Biochemist: This site on a lipoprotein from Pseudomonadota mixes greasy side chains with charged and polar ones. How does a nanobody cover such a surface when every polar group it buries has to give up water?

The target sequence is: MRRMNPLVLVALLALFGCGQAAENLSIDGAEVAGFEKDEQQIFQMVGANDGWSGEWAGDRVELYEFSDHGSVNHEAFEASVQPNNISGWVEMCVVRNLLMLSKGDNACRELERLAE

The starting nanobody is: QVQLQESGGGLVQAGGSLRLSCAASGRTFSTKTMGWFRQAPGKEREFVAAVSWETGKTYNADSVKGRFTISRDNAKNTVSLQMNSLKPEDTAVYYCAAIVVEYGTPEYALYWGQGTQVTVSS

Predicted starting complex, target first:
């Protein structure tokens, strides 16, 4: 649906503001969609508001919730998914204000579906 | 195999200042984040502040924003917490925490110090 009136589109963006265009997601919302919490992480050390290890779509994951997209701390996790890292994390994905590490290649697709 | 040594705690009057320091030592490791938590008697341990070792980005609990400043010295593997405008509510044992990667391990490890007492008198 890309043929909306430009004024309506501008009004929708104005309602959310420029720095708040994307709607925030939550770990609770991921849990409704199939994420199974295991242990709460020390999420404050990486600047998150919440963080849990768990299972999603058959993958072992860690999922972190930040205040907004701009607050997502990419740098804290980039080393975890380097090819020569033996931690077992194979994928890092960011969807809006959520960041996830996964030991498989299925869970990130599930996270992306939350934003659809 | 990583040890955290805190220093700088003590007794101070309300409105005063203290500077805490914490040094990480041990066999081969790489620091990723260091920070501070605190625990008052009868309360749960709460986050105070943290700093990313790689980027220097800082994170502060709302209760200490504008009063406490965390800083790092990468060469010494030392984190410091400058605590200004102290209030009686800041009285607690302050614990240093560090997330590191140790040589020969595939995962991050979390270490805690023994704690240092901060007492703020009215």
């Amino acid at each position: 649906m890309r043929r909306m009136n430009p004024l309506v589109l501008v009004a929708l963006l104005a309602l959310f503001g420029c720095g708040q265009a994307a709607e925030n997601l939550s770990i609770d919302g991921a849990e409704v969609a199939g994420f199974e919490k295991d242990e709460q992480q020390i999420f404050q050390m990486v600047g998150a508001n919440d963080g849990w290890s768990g299972e999603w779509a058959g993958d072992r994951v860690e999922l972190y919730e930040f205040s907004d997209h701009g607050s997502v701390n990419h740098e804290a996790f980039e080393a975890s998914v380097q090819p020569n890292n033996i931690s077992g994390w194979v994928e890092m994905c960011v969807v809006r204000n959520l960041l996830m590490l996964s030991k498989g290649d299925n869970a990130c697709r599930e996270l992306e579906r939350l934003a659809e | 195999q990583v040890q955290l040594q805190e220093s700088g705690g003590g007794l101070v009057q309300a409105g005063g200042s203290l500077r805490l320091s914490c040094a990480a030592s041990g066999r081969t490791f790489s620091t990723k984040t260091m920070g501070w938590f605190r625990q008052a008697p009868g309360k749960e341990r709460e986050f105070v502040a943290a700093v990313s070792w790689e980027t220097g980005k800082t994170y502060n609990a709302d209760s200490v924003k504008g009063r406490f400043t965390i800083s790092r010295d990468n060469a010494k593997n030392t984190v410091s917490l400058q605590m200004n405008s102290l209030k009686p509510e800041d009285t607690a044992v302050y614990y240093c925490a560090a997330i590191v990667v140790e040589y020969g391990t595939p995962e991050y490890a979390l270490y805690w110090g023994q704690g240092t007492q901060v007492t703020v008198s009215s």

Structural biologist: We can follow it swap by swap. All structures and binding effects here are computed, not measured. Numbering runs sequentially along each chain, with no antibody scheme.

Biochemist: Round one is Gly35Arg, in CDR1, where the glycine only grazes target Met45. What would you expect?

Structural biologist: Expect much weaker binding, likely. No reliable bound arrangement emerges. Glycine has no side chain, so there may be no room here for arginine. The starting design stays.

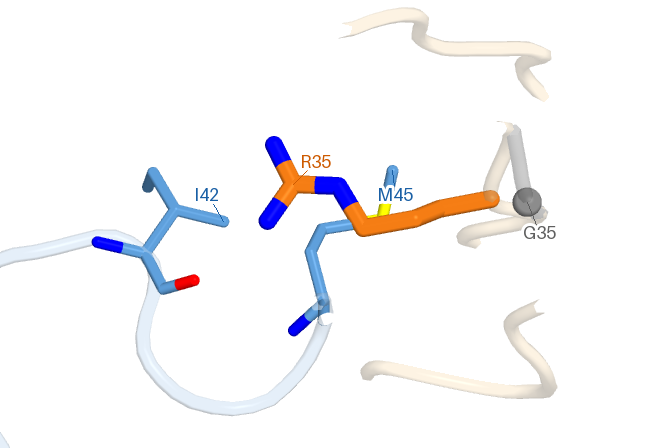
Gly35Arg, overlaid on the earlier pose near target Ile42 and Met45, with the old residue gray, the new one orange and the target's residues blue. Throughout, dashed lines are the polar contacts of just the one model drawn; the discussion ignores those that don't recur across predictions.

Biochemist: Binder Tyr59 rests against target Val46 and Gly47 and hydrogen-bonds to Asn73, while binder Pro106 brushes target Asn85 and Ile86. Should Tyr59Asp with Pro106Met be considered a gain-of-binding variant?

Structural biologist: No, it is predicted to lose binding and is dropped. Its placement is uncertain. Losing tyrosine's ring and reach could matter, but the swaps cannot be separated.

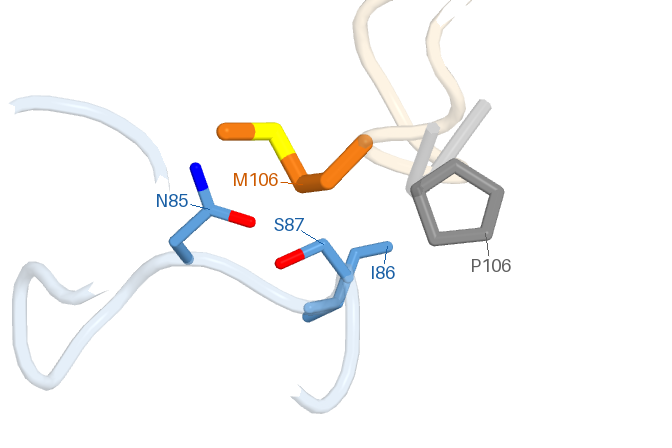
Pro106Met, overlaid on the earlier pose near target Asn85, Ile86 and Ser87.

Biochemist: Binder Thr33 lies against target Met45. Does the Thr33Leu variant hold on more tightly?

Structural biologist: Seemingly not; its predicted grip loosens, and the complex is poorly defined. Leucine is a natural partner for methionine, but may be too large here, and it lacks a hydroxyl. Threonine stays.

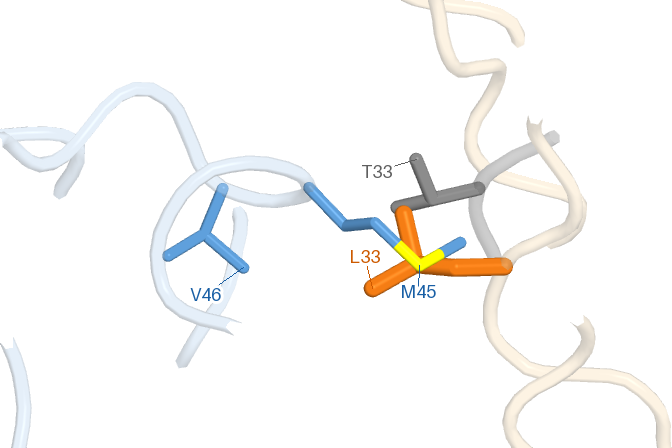
Thr33Leu beside target Met45 and Val46.

Biochemist: Binder Gly35 and Thr105 only skim target Met45 and Ile86, respectively. Were the binder to carry Gly35Tyr and Thr105Tyr, how would it fare?

Structural biologist: Likely far worse than the starting design, which stands. No dependable complex forms in the prediction. Crowding at 35 would again fit, though the other swap may contribute.

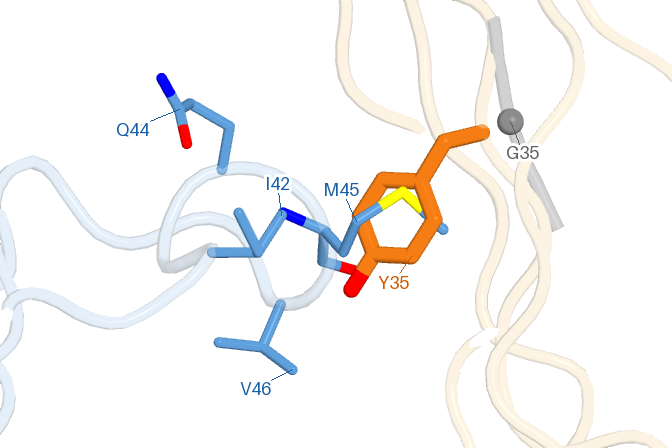
Gly35Tyr, overlaid on the earlier pose near target Ile42, Gln44, Met45 and Val46.

Biochemist: In CDR3, Tyr108 makes glancing contact with target Ala76, Ala79 and Ser80. What would you expect from Tyr108Arg?

Structural biologist: Expect stronger binding, probably. Arginine forms a salt bridge with target Glu62 and lies against Phe77. Its long, flexible chain and charged tip seem to suit an acid next to an aromatic ring. This becomes the best design so far.

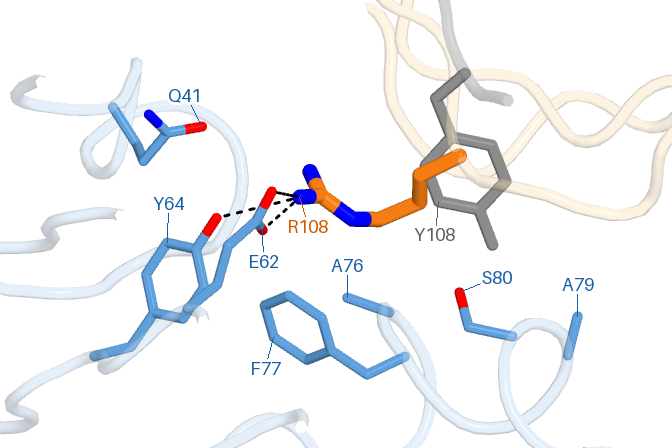
Tyr108Arg among target Glu62, Tyr64, Ala76, Phe77 and Ser80.

Biochemist: With binder Arg108 engaging target Glu62 and Phe77, should Arg108Pro count as a gain?

Structural biologist: No, it loses predicted binding. Proline finds no consistent partner, although binder Pro106 now meets target Ile86. That probably cannot repay the lost salt bridge and packing, so arginine stays.

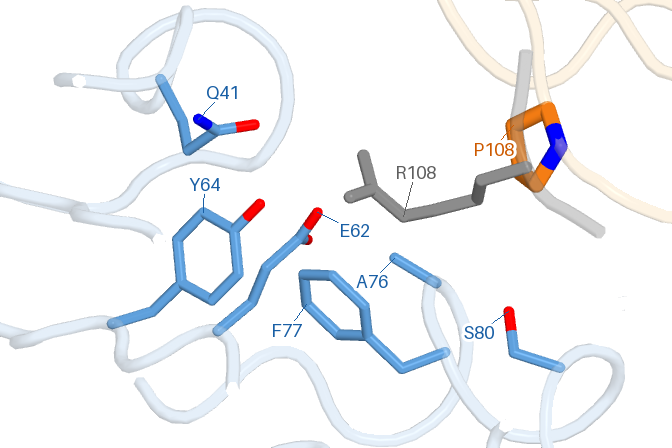
Arg108Pro near target Glu62, Tyr64 and Phe77.

Biochemist: Round seven pairs Ile99Met with Arg108Thr. The isoleucine contacts target Met45, and the arginine has the same partners as before. Does this variant hold more tightly?

Structural biologist: Seemingly not; its modelled grip loosens sharply, with no trustworthy placement. Threonine cannot replace the salt bridge, a plausible cause, but methionine's share is unknown. Neither is kept.

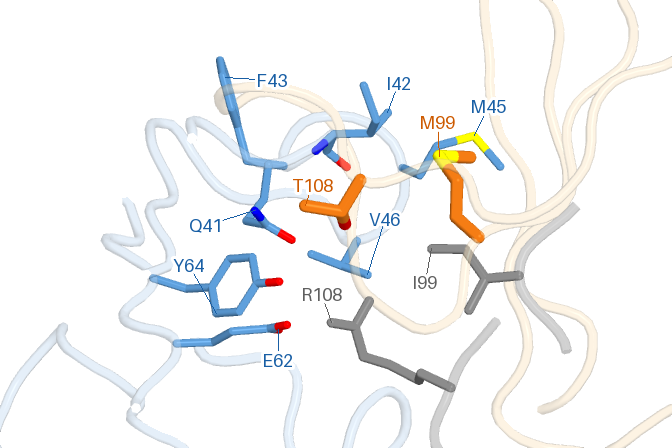
Arg108Thr and Ile99Met, overlaid on the earlier pose near target Ile42, Met45 and Glu62.

Biochemist: How would Tyr59Gln with Arg108Thr fare? That changes the binder's contact with target Val46, Gly47 and Asn73, as well as with Glu62 and Phe77.

Structural biologist: Likely far worse than the best design so far, so both are discarded. The bound geometry is unresolved. Removing two well-connected side chains may leave too little to position the nanobody.

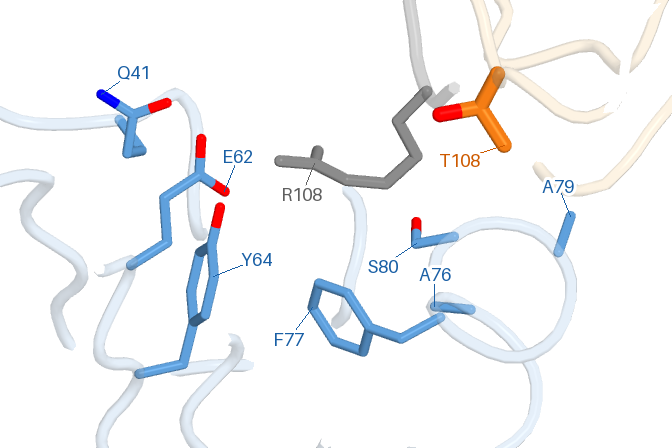
Arg108Thr near target Glu62, Tyr64, Phe77 and Ser80.

Biochemist: What would you expect from Ile99Leu alone, given that the isoleucine presses on target Met45?

Structural biologist: Probably stronger binding, and it is carried forward. Leucine itself only grazes target Met45 and Val46. Binder Glu107 gains a hydrogen bond to target Ser87's backbone, and binder Leu110 reaches Met45, while binder Ala50 and Tyr59 let go of Met45 and Val46, respectively. Moving the side chain's branch point may help the neighbors settle.

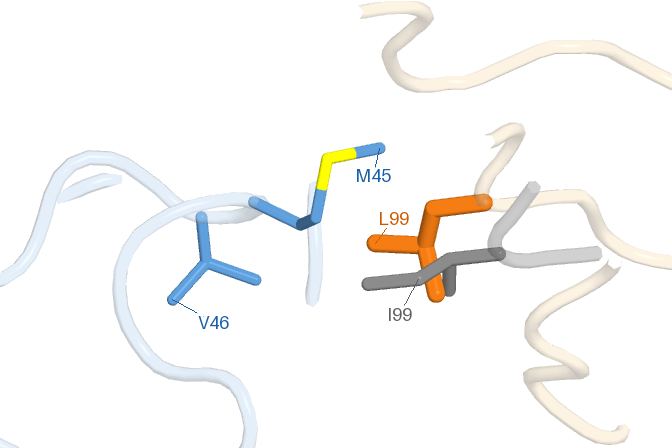
Ile99Leu beside target Met45 and Val46.

Biochemist: Binder Leu110 now covers target Ile42 and Met45, while binder Gly35 scarcely meets Met45. Is Gly35Tyr with Leu110Ile a gain-of-binding variant?

Structural biologist: No, predicted binding falls steeply, no convincing complex appears, and both swaps are dropped. Every variant with bulk at 35 has fared badly, suggesting tight space, though isoleucine's effect is not isolated.

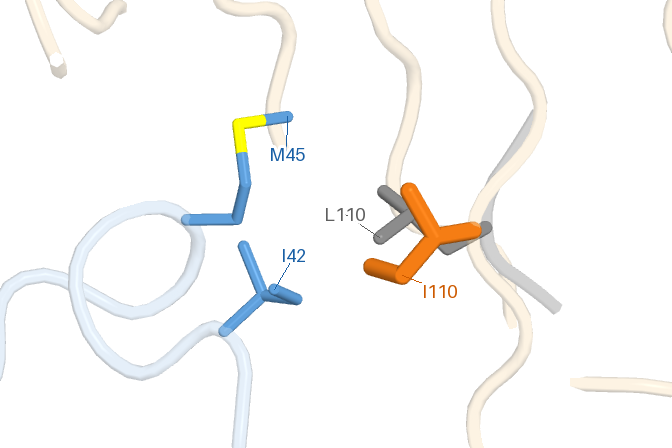
Leu110Ile, overlaid on the earlier pose near target Ile42 and Met45.

Biochemist: Binder Val101 sits against target Ala79. Does Val101Phe hold on more tightly?

Structural biologist: Seemingly not; its computed grip loosens. The ring lies on target Ser80 instead. Binder Tyr59 and Leu99 gain packing on target Val46 and Met45, but binder Phe37, Pro106 and Glu107 lose theirs on target Gln44, Asn85 and Ile86, respectively. In this version of CDR3, the larger ring may displace its neighbors. Valine stays.

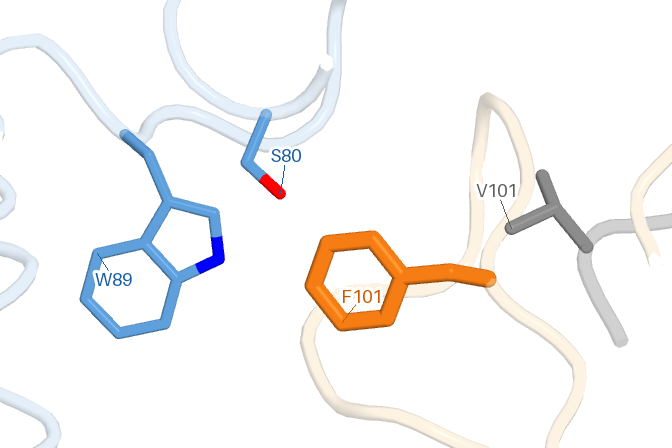
Val101Phe near target Ser80 and Trp89, with the old binder overlaid on the new pose.

Biochemist: In CDR2, Glu54 touches target Glu75, putting like charges together. Were the binder to carry Glu54Arg, how would it fare?

Structural biologist: Likely worse than the best design so far, so glutamate remains. Arginine does form a salt bridge with Glu75, and binder Tyr103 reaches target Asn84. However, the packing gains and losses seen elsewhere in the previous round recur. Perhaps the new ion pair, which must compete with water, cannot offset that rearrangement.

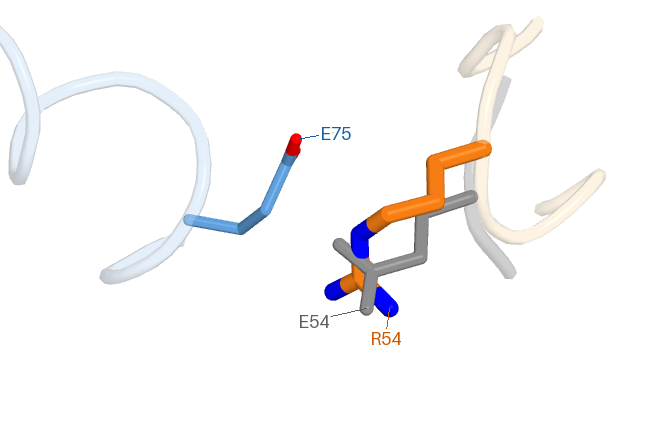
Glu54Arg beside target Glu75.

Biochemist: By now binder Arg108 hydrogen-bonds to target Ser80, besides engaging Glu62 and Phe77. What would you expect from Arg108Phe?

Structural biologist: Expect far weaker binding, likely. Phenylalanine trades those partners for target Ala76, and binder Glu107 comes off target Ile86. A nonpolar ring apparently cannot stand in for arginine's charge and hydrogen bonding. The swap is dropped.

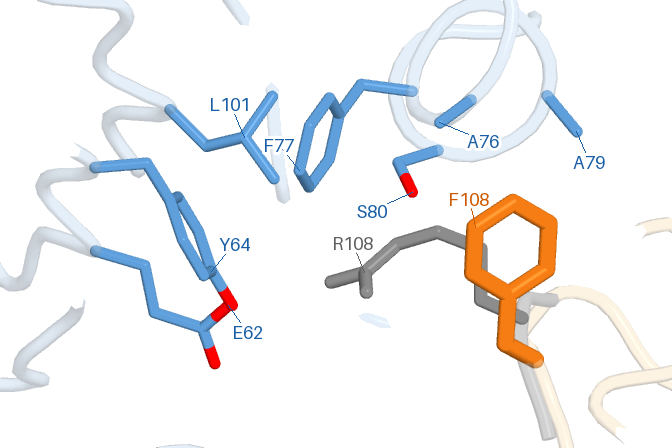
Arg108Phe among target Glu62, Ala76, Phe77 and Ser80.

Biochemist: In CDR1, Lys32 only just reaches target Glu75. Should Lys32His be considered a gain?

Structural biologist: No, the predicted loss is large, so lysine stays. Histidine settles on target Ala79. Among other changes, binder Arg108 gains a hydrogen bond to target Tyr64, while binder Phe37 and Glu54 leave target Gln44 and Glu75. These contacts don't readily explain the size of the loss. Lysine's charge might ease the repulsion between the two glutamates.

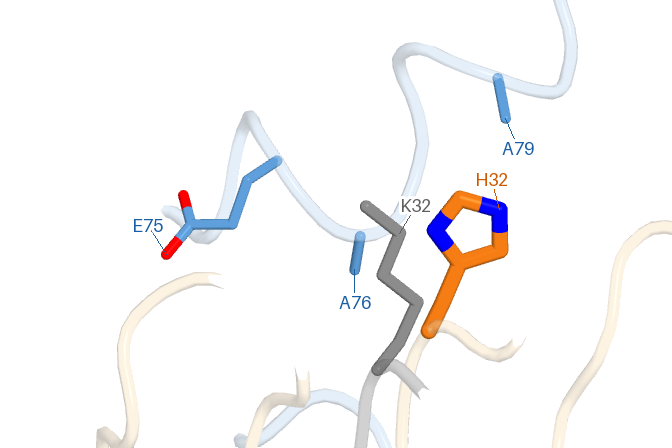
Lys32His near target Glu75, Ala76 and Ala79.

Biochemist: Binder Thr55 and Gly104 lightly touch target Glu75 and Asn84, respectively. Does Thr55Ile with Gly104Ala grip more tightly?

Structural biologist: Seemingly not; the modelled grip is far looser, and neither is kept. Isoleucine still skims Glu75 and alanine brushes target Ile86, but the nanobody shifts, shedding packing and bringing its Glu107 near the like-charged target Glu62. The loop may need glycine's flexibility, although either swap could be responsible.

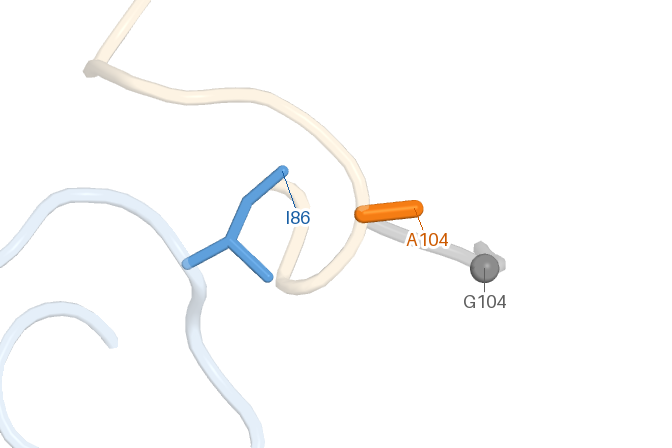
Gly104Ala near target Ile86, with the old binder overlaid on the new pose.

Biochemist: Binder Pro106 rests on target Ala79, Gln82, Asn84 and Asn85, and binder Leu110 on target Ile42 and Met45. How would Pro106Gly with Leu110Tyr fare?

Structural biologist: Likely better than the best design so far, and both are carried forward. Glycine's backbone hydrogen-bonds to target Ser80. Tyrosine keeps leucine's partners and adds a hydrogen bond to Ile42's backbone. Nearby, binder Thr105 takes over from Glu107 in bonding to target Ser87's backbone. A freer loop, the larger polar ring, or both could account for the gain.

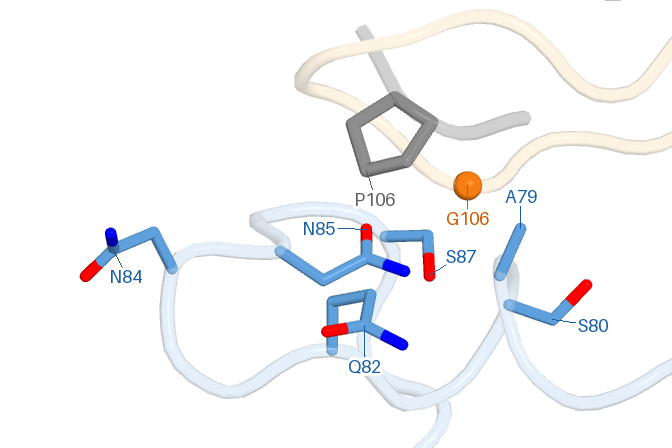
Pro106Gly among target Ala79, Ser80, Gln82, Asn84, Asn85 and Ser87.

Biochemist: Binder Thr33 now both touches target Met45 and hydrogen-bonds to its backbone, and binder Val101 still meets target Ala79. What would you expect from Thr33Ser with Val101Phe?

Structural biologist: Expect stronger binding, probably; both are kept. Each new residue preserves the old contacts. Binder Phe37 regains target Gln44, and binder Arg108 bonds to target Ser80. Binder Gly106 switches its backbone bond to target Ser87 as binder Thr105 lets go. Phenylalanine alone did worse earlier, so its effect may depend on the smaller serine or the remodelled CDR3, or serine may supply the gain.

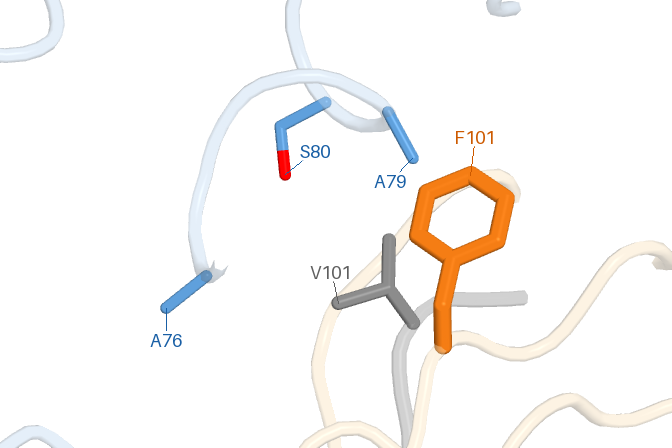
Val101Phe near target Ala76, Ala79 and Ser80.

Biochemist: Binder Ser33 has that same packing and hydrogen bond with target Met45. Should Ser33Asp be considered a gain-of-binding variant?

Structural biologist: No, it is predicted to bind far more weakly. Aspartate still touches Met45, but the hydrogen bond disappears. A carboxylate cannot donate one as a hydroxyl can, and burying charge beside methionine is probably costly. Serine stays.

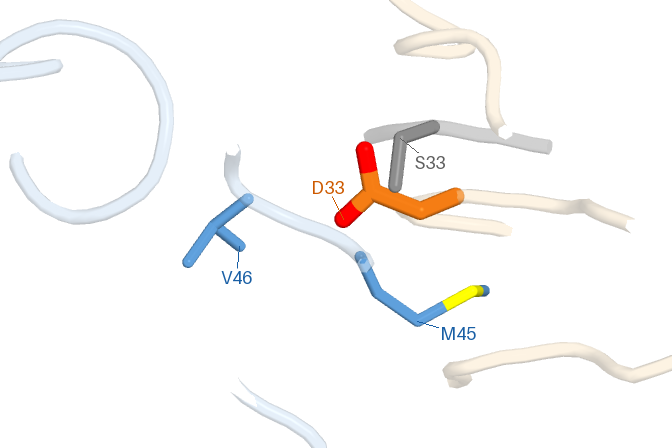
Ser33Asp beside target Met45 and Val46.

Biochemist: Which design comes out best overall?

Structural biologist: The one from round seventeen, carrying Thr33Ser, Ile99Leu, Val101Phe, Pro106Gly, Tyr108Arg and Leu110Tyr. It is predicted to bind far better than the start, with a confidently modelled interface.

Its sequence is: QVQLQESGGGLVQAGGSLRLSCAASGRTFSTKSMGWFRQAPGKEREFVAAVSWETGKTYNADSVKGRFTISRDNAKNTVSLQMNSLKPEDTAVYYCAALVFEYGTGERAYYWGQGTQVTVSS

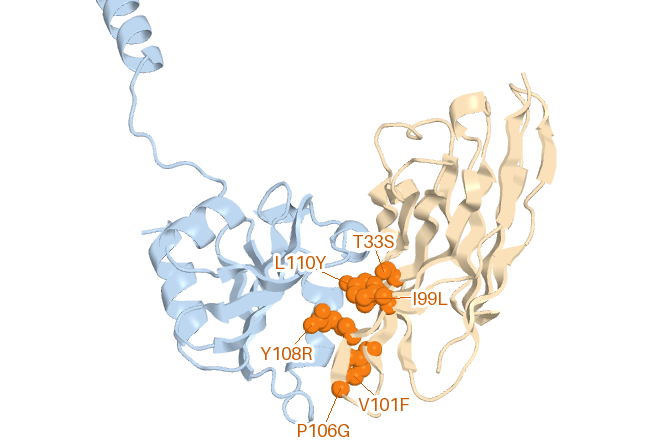
The whole final complex, with the target pale blue, the binder pale orange and side chains that differ from the start as orange spheres.

Biochemist: So what does this target want from a binder?

Structural biologist: The predictions favor a close, uncharged fit around target Ile42 and Met45. Binder Phe37, Ala50, Ala97, Tyr110 and Trp112 line that patch, with a small hydroxyl side chain at 33 bonding to the target backbone. Nearby, they favor glycine at 35 and leucine over isoleucine at 99.

They also favor arginine at binder position 108, where one side chain serves target Glu62, Phe77 and Ser80. Binder Tyr59 spans target Val46, Gly47 and Asn73, while binder Glu107 pairs with target Lys103 and hydrogen-bonds to Trp89. Binder Gly106, Tyr110, Ser33 and Phe101 are supported only in the combinations tried.

They disfavor bulk at binder position 35, leucine or aspartate at 33, histidine in place of Lys32, and uncharged replacements for Arg108. Even a new salt bridge, as with Glu54Arg, can accompany weaker predicted binding, so judge each swap by what happens across the whole interface.